Student: The target is bacterial thioredoxin: MSKVQHLDEAGLTQALAAHELILLAFWAPWCGPCQAFAPVFAEIADDYDEVLFGKVNVDAEPGLAAQFAVRSIPLVMAIREGVVLYAQPGGVSASALRELLAHVQAVDMQEVRAALAAEKDEPDV

The starting minibinder is: QNSLYFLLYKEFMKLYMEKMEKIYEEAKRELDEDGDDDDDDENESKIIKLMIELAVEFIKNFRKYRKEIRKLQQ

Computed backbone of the complex, before any changes:
Amino acid sequence: MSKVQHLDEAGLTQALAAHELILLAFWAPWCGPCQAFAPVFAEIADDYDEVLFGKVNVDAEPGLAAQFAVRSIPLVMAIREGVVLYAQPGGVSASALRELLAHVQAVDMQEVRAALAAEKDEPDV
Amino acid sequence: QNSLYFLLYKEFMKLYMEKMEKIYEEAKRELDEDGDDDDDDENESKIIKLMIELAVEFIKNFRKYRKEIRKLQQ
Repeated sequence: MSKVQHLDEAGLTQALAAHELILLAFWAPWCGPCQAFAPVFAEIADDYDEVLFGKVNVDAEPGLAAQFAVRSIPLVMAIREGVVLYAQPGGVSASALRELLAHVQAVDMQEVRAALAAEKDEPDV
Repeated sequence: QNSLYFLLYKEFMKLYMEKMEKIYEEAKRELDEDGDDDDDDENESKIIKLMIELAVEFIKNFRKYRKEIRKLQQ
């Protein structure tokens, strides 16, 4: 059984509310390199119970692809506490994916939240 | 609390993604110039760390970019 979740817009909204860290792979059925990356993504997902691993089919979810400015696939994106901290096209090795998660989890989120809170309070004129 | 800024801005995400892509290409080019092209695993790790650090720096400067984006939308 795969722990990878297939997400639509509602599913991503719920995942953001339920999980501190989300790792997304944007893909499409016609994408050969996406097929090659899929087993790596699924393998790593089994090792991280607290991280939501989600896949977004850009053909089925063009709104999400547009919202995240996805221009090429596969694309790996890490979202921690609602903040995109990594987003690059191309699949990565299993060891690189583990390093990605380690680095994202090491980010000083207090500093990030403080910067975003200052932006939230600023008038939007 | 911060979901408004996350959900937000097609134009912000577009700028963010374009900037990260440009930095990624520059980082790859600099590693090639240093003659480290034979160590792809170490380079992959270095680039990932760099990209995360720069994403944090971009976010810390979000106010500057948001004002510029809003000007372009008006």

Tutor: Every structure and binding effect here is a computed estimate, not a measurement.

Student: What does M13V+K60H do to the binder?

Tutor: It gives a poorer predicted binder. Originally, M13 rests against target F68 and K60 forms a salt bridge with target E111. Valine is shorter and histidine mostly uncharged, so either contact might suffer, but the mutant cannot be placed reliably enough to tell.

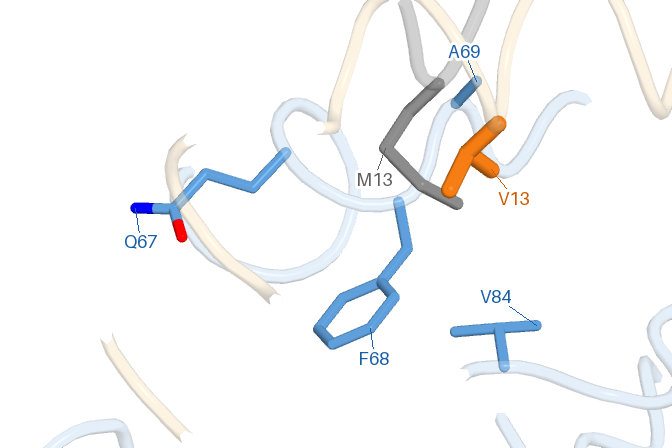
M13V near target F68 and V84, with the old side chain gray, the new one orange and target residues blue. Each close-up shows one of several predicted models, with close polar atoms joined by dashes; some don't hold up in repeat predictions, and the text doesn't count them.

Student: How about Y5F+M13L+E21I+E44Q?

Tutor: This mutant scores about level with the start, which remains the working design. F5 reaches target Q67 and F68, L13 still meets F68, and Q44 keeps the hydrogen bonds to target S93. I21 trades a salt bridge with target R71 for contact with P89. Gains and losses may cancel.

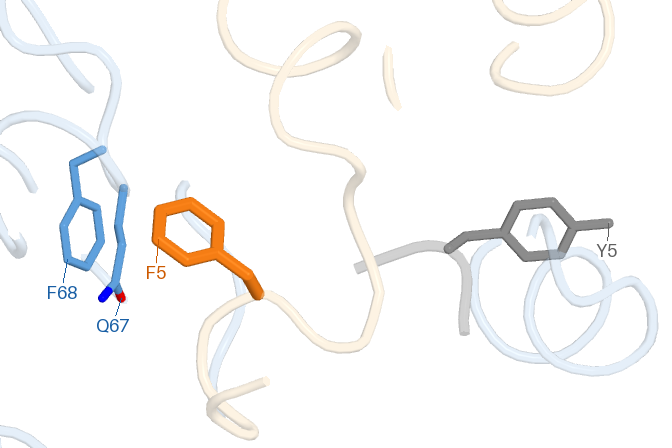
Y5F near target Q67 and F68, with the old binder overlaid on the new pose.

Student: And K14R+M17E+Y24A+K64Q?

Tutor: It is expected to be a weaker binder, and its position on the target is uncertain. M17E puts a charge where methionine lay against target A69 and A87, while Y24A removes the ring touching target Q88. Those seem likelier causes than the changes at K14 and K64, which only graze the target.

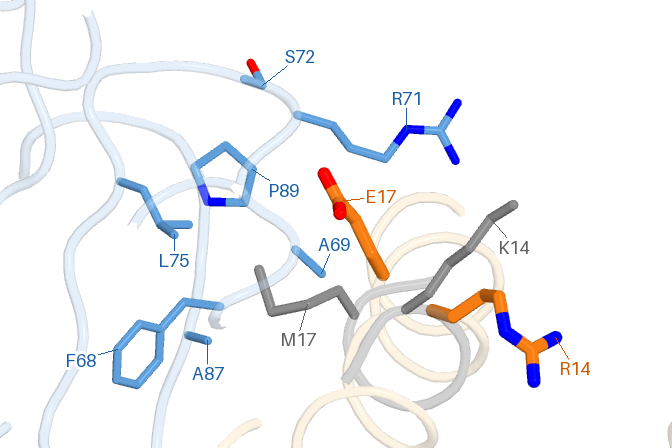
M17E and K14R near target A69, R71 and A87.

Student: What happens with L7F+Y16K+I52L+R70L?

Tutor: It scores below the working design, with no dependable placement. L7 has no lasting contact to lose, but Y16 lies against target V84 and hydrogen-bonds to its backbone. I52 sits among target Y86, L100, H103 and V104, and R70 pairs with target D124. Any of those could be disturbed.

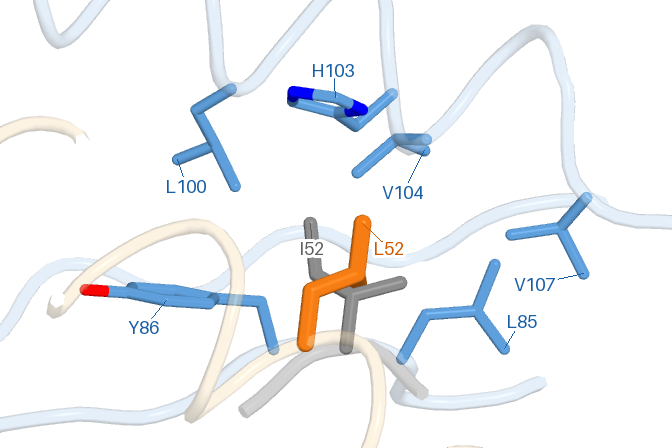
I52L among target Y86, L100, H103 and V104.

Student: What about R63Y+R70K?

Tutor: The pair is predicted to be harmless, though no improvement. Y63 still touches target E119, but the arginines' salt bridges to E119, E122 and D124 disappear. Those pairings with the target's acidic tail apparently contribute little, perhaps because they are exposed to water.

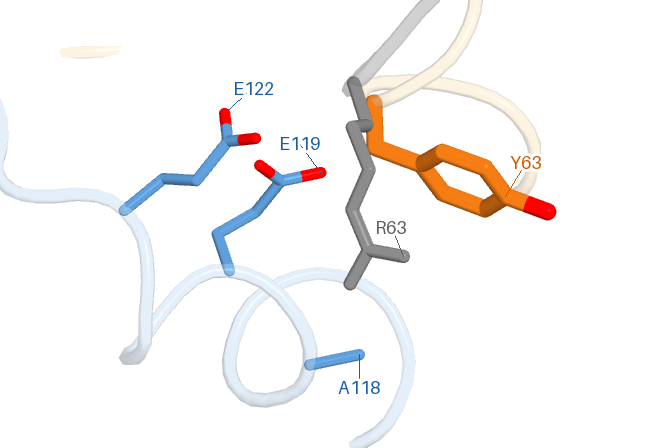
R63Y beside target E119 and E122.

Student: And E21Q alone?

Tutor: Predicted binding is essentially unchanged. Neutral Q21 loses the salt bridge to target R71, but binder E18, nearby on the second helix, picks it up, which may compensate.

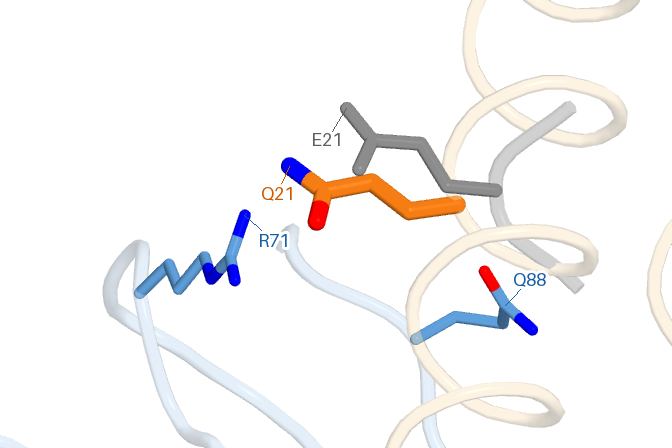
E21Q near target R71 and Q88.

Student: What does A55L+I59N do?

Tutor: It makes a far poorer predicted binder, without a trustworthy pose. On the third helix, A55 faces target L85, and I59 touches target V83 and L116. Leucine may crowd the first site, and polar asparagine probably suits the greasy second one badly. Their effects cannot be separated.

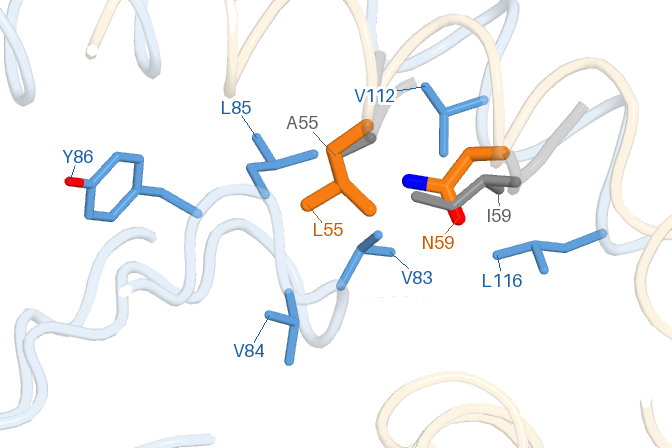
I59N and A55L near target V83, L85 and L116.

Student: How does N2W+E44Q+I48V+R63H fare?

Tutor: It scores about the same, so the starting sequence stays. W2 gains contact with target R113 and L116, and Q44 again holds target S93. The smaller V48 keeps target Y86 and L100 but loses A96. H63 retains just its backbone hydrogen bond to target E119, again suggesting that arginine is dispensable there.

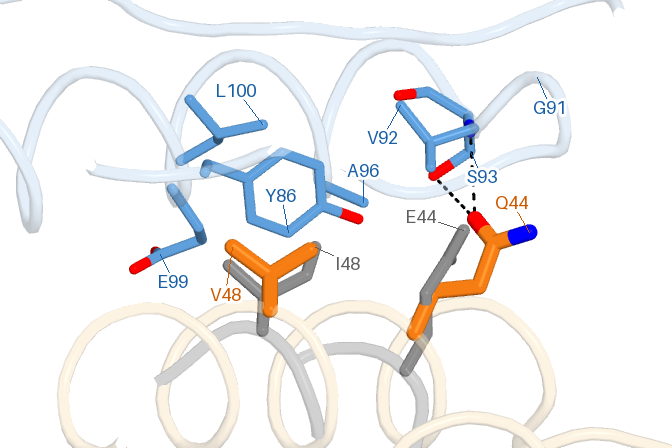
E44Q and I48V near target Y86, S93, A96 and L100.

Student: And S45K?

Tutor: That mutation is predicted to be helpful, and the mutant becomes the working design. Serine hydrogen-bonded to target E99, whereas the longer lysine lies along S95, A96 and E99. Binder D41 also gains hydrogen bonds to target S93 and S95. Wider coverage of this target helix probably helps, as may a positive charge near E99.

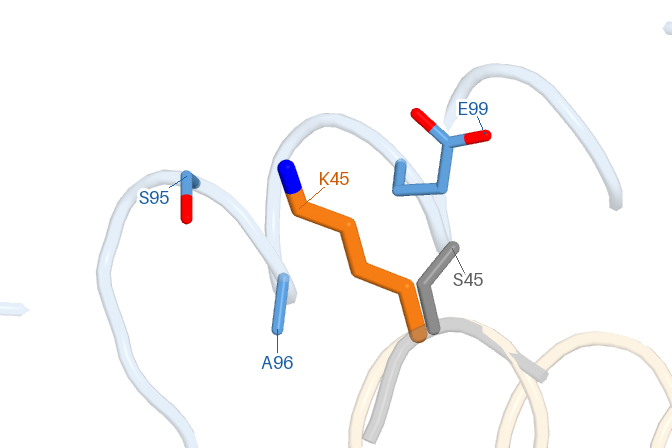
S45K beside target S95, A96 and E99.

Student: What if K10P+M17L+E44M+A55G is added?

Tutor: The result is expected to be a stronger binder, and all four mutations are carried forward. M44 gives up the hydrogen bonds to target S93 but stays against hydrophobic V92. L17 keeps target A69 and loses A87, while P10 and G55 make no lasting contact. Elsewhere, binder L4 reaches target G82, L7 reaches F68, and Y16 bonds to the L85 backbone. The helices may settle better, but no single mutation can be credited.

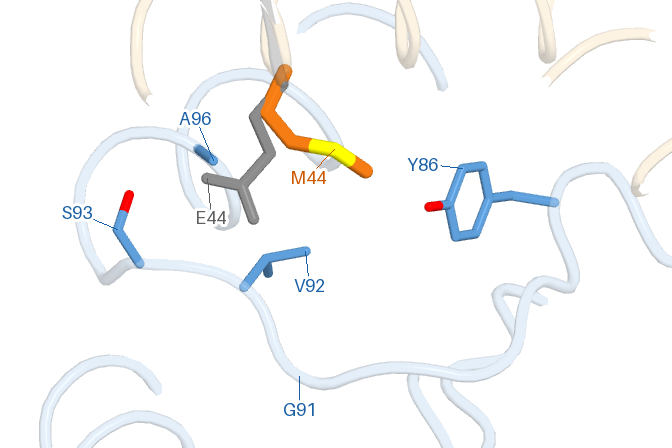
E44M near target V92, S93 and A96.

Student: What about Y16F+M20T+K45R+R63E?

Tutor: Together they are predicted to be harmful. F16 lacks the hydroxyl that bonded to the backbone of target L85 and Y86, although T20 adds a hydrogen bond to target Q88. R45 keeps E99 but loses S95 and A96. E63 loses its contacts, plausibly repelled by target E119 and E122. Several losses could contribute.

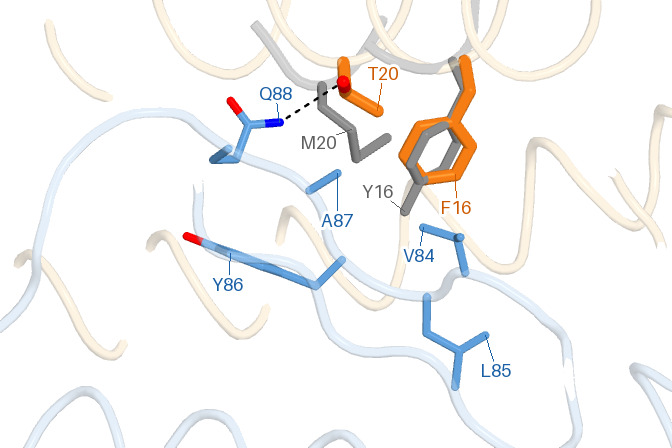
Y16F and M20T along the target strand from V84 to Q88.

Student: And L7I?

Tutor: It is predicted to be neutral and is not kept. Leucine touches target Q67 and F68, isoleucine only F68. Either hydrophobic shape seems adequate here.

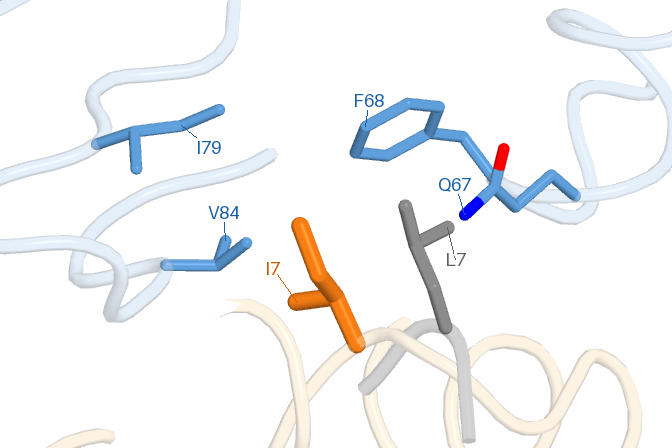
L7I near target Q67 and F68.

Student: What does I59V do?

Tutor: It scores below the working design. Valine keeps the contact with target V83 and even adds L116, so the contacts do not explain the drop. Having one carbon fewer, it may fill the space less well.

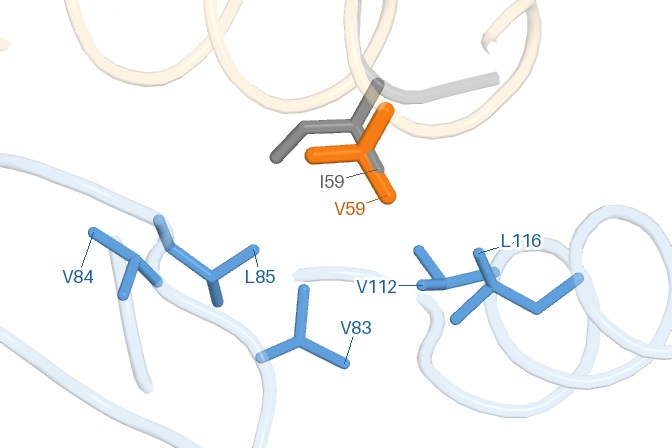
I59V near target V83, L85 and L116.

Student: How about N2L+L7E+Y16I+I48L?

Tutor: This mutant is expected to be a much weaker binder. Charged E7 leaves target Q67 and F68, and I16 loses tyrosine's backbone hydrogen bonds and only brushes target V84. L2 finds target E9 and Q67, and L48 keeps the same partners as isoleucine, so positions 7 and 16 are the likelier causes.

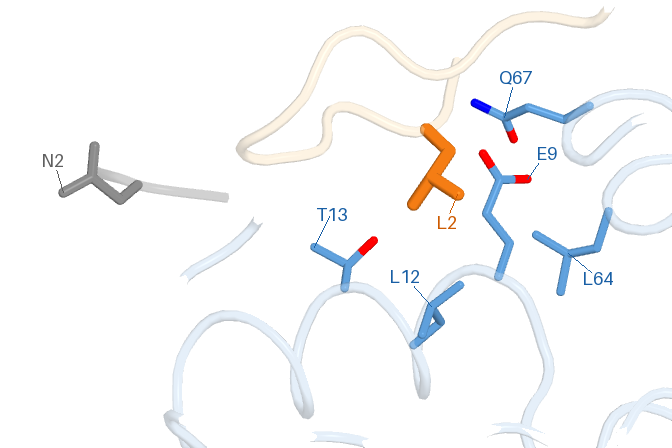
N2L near target E9 and Q67, with the old binder overlaid on the new pose.

Student: And M20Q+G35E?

Tutor: It is a poorer predicted binder. Q20 gains a hydrogen bond to the backbone of target A87, which methionine only skimmed. However, binder Y16 loses its bond to target Y86 while gaining one to V84, and I59 loses target V83. Position 35 stays clear of the target, though replacing a loop glycine could strain the binder. The cause is unclear.

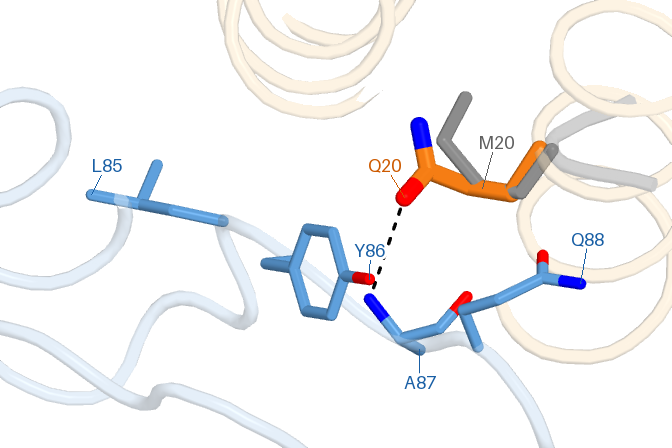
M20Q beside target A87 and Q88.

Student: What happens with F6Q+E21D?

Tutor: It scores above the working design and replaces it. Q6 gives up phenylalanine's contact with target V84, while D21, like the glutamate, hardly reaches target Q88. The binder's first helix rearranges: L7 moves from target Q67 and F68 to L116, and L8 meets target L16 and bonds through its backbone to Q67. Removing the ring may permit this, but neither mutation is isolated.

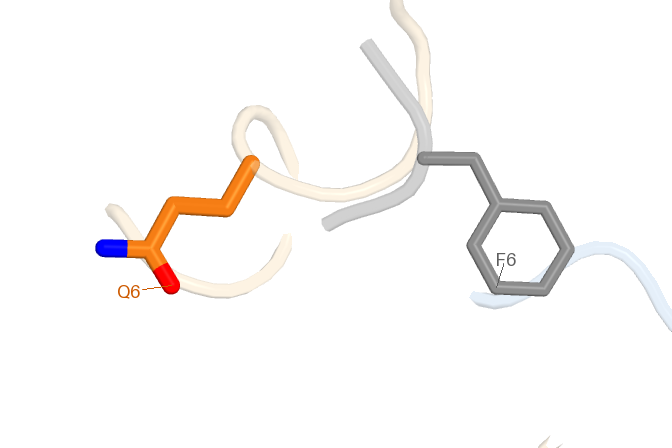
F6Q, with the old binder overlaid on the new pose and no target residue close enough to draw.

Student: Which design comes out best overall?

Tutor: That one, carrying F6Q+K10P+M17L+E21D+E44M+S45K+A55G. It is a far better predicted binder than the start, with a confidently modelled interface. Its sequence is: QNSLYQLLYPEFMKLYLEKMDKIYEEAKRELDEDGDDDDDDENMKKIIKLMIELGVEFIKNFRKYRKEIRKLQQ

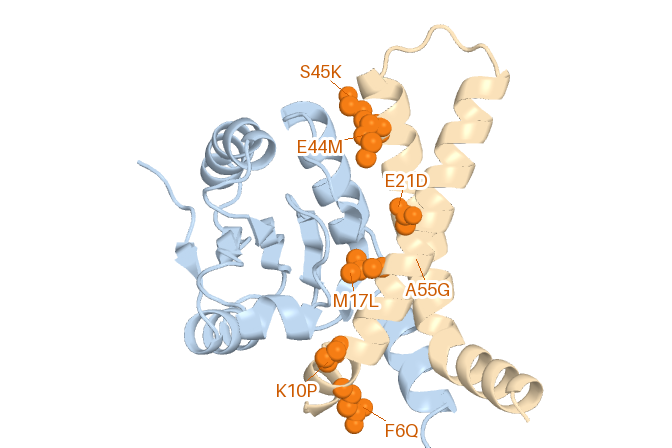
The final complex, with the target pale blue, the binder pale orange and side chains that differ from the start as orange spheres.

Student: So what does this target want from a binder?

Tutor: The predictions favor broad hydrophobic coverage with a few polar anchors. Binder L8, M13 and L17 cover the patch around target F68 and A69, while I48, M51 and I52 surround target Y86. Position 59 prefers isoleucine to valine against target V83 and L116, and position 55 stays small in the better designs.

Tyrosine appears to suit position 16, offering both a ring and a hydrogen bond to the target's strand backbone, though every replacement came with other mutations. The clearest single gain is lysine at 45, along target S95, A96 and E99. The salt bridges from positions 21, 63 and 70 look optional.

More tentatively, the predictions argue against charged or polar residues at 7, 17 and 59, bulk at 55, and an acid at 63 facing the target's acidic tail.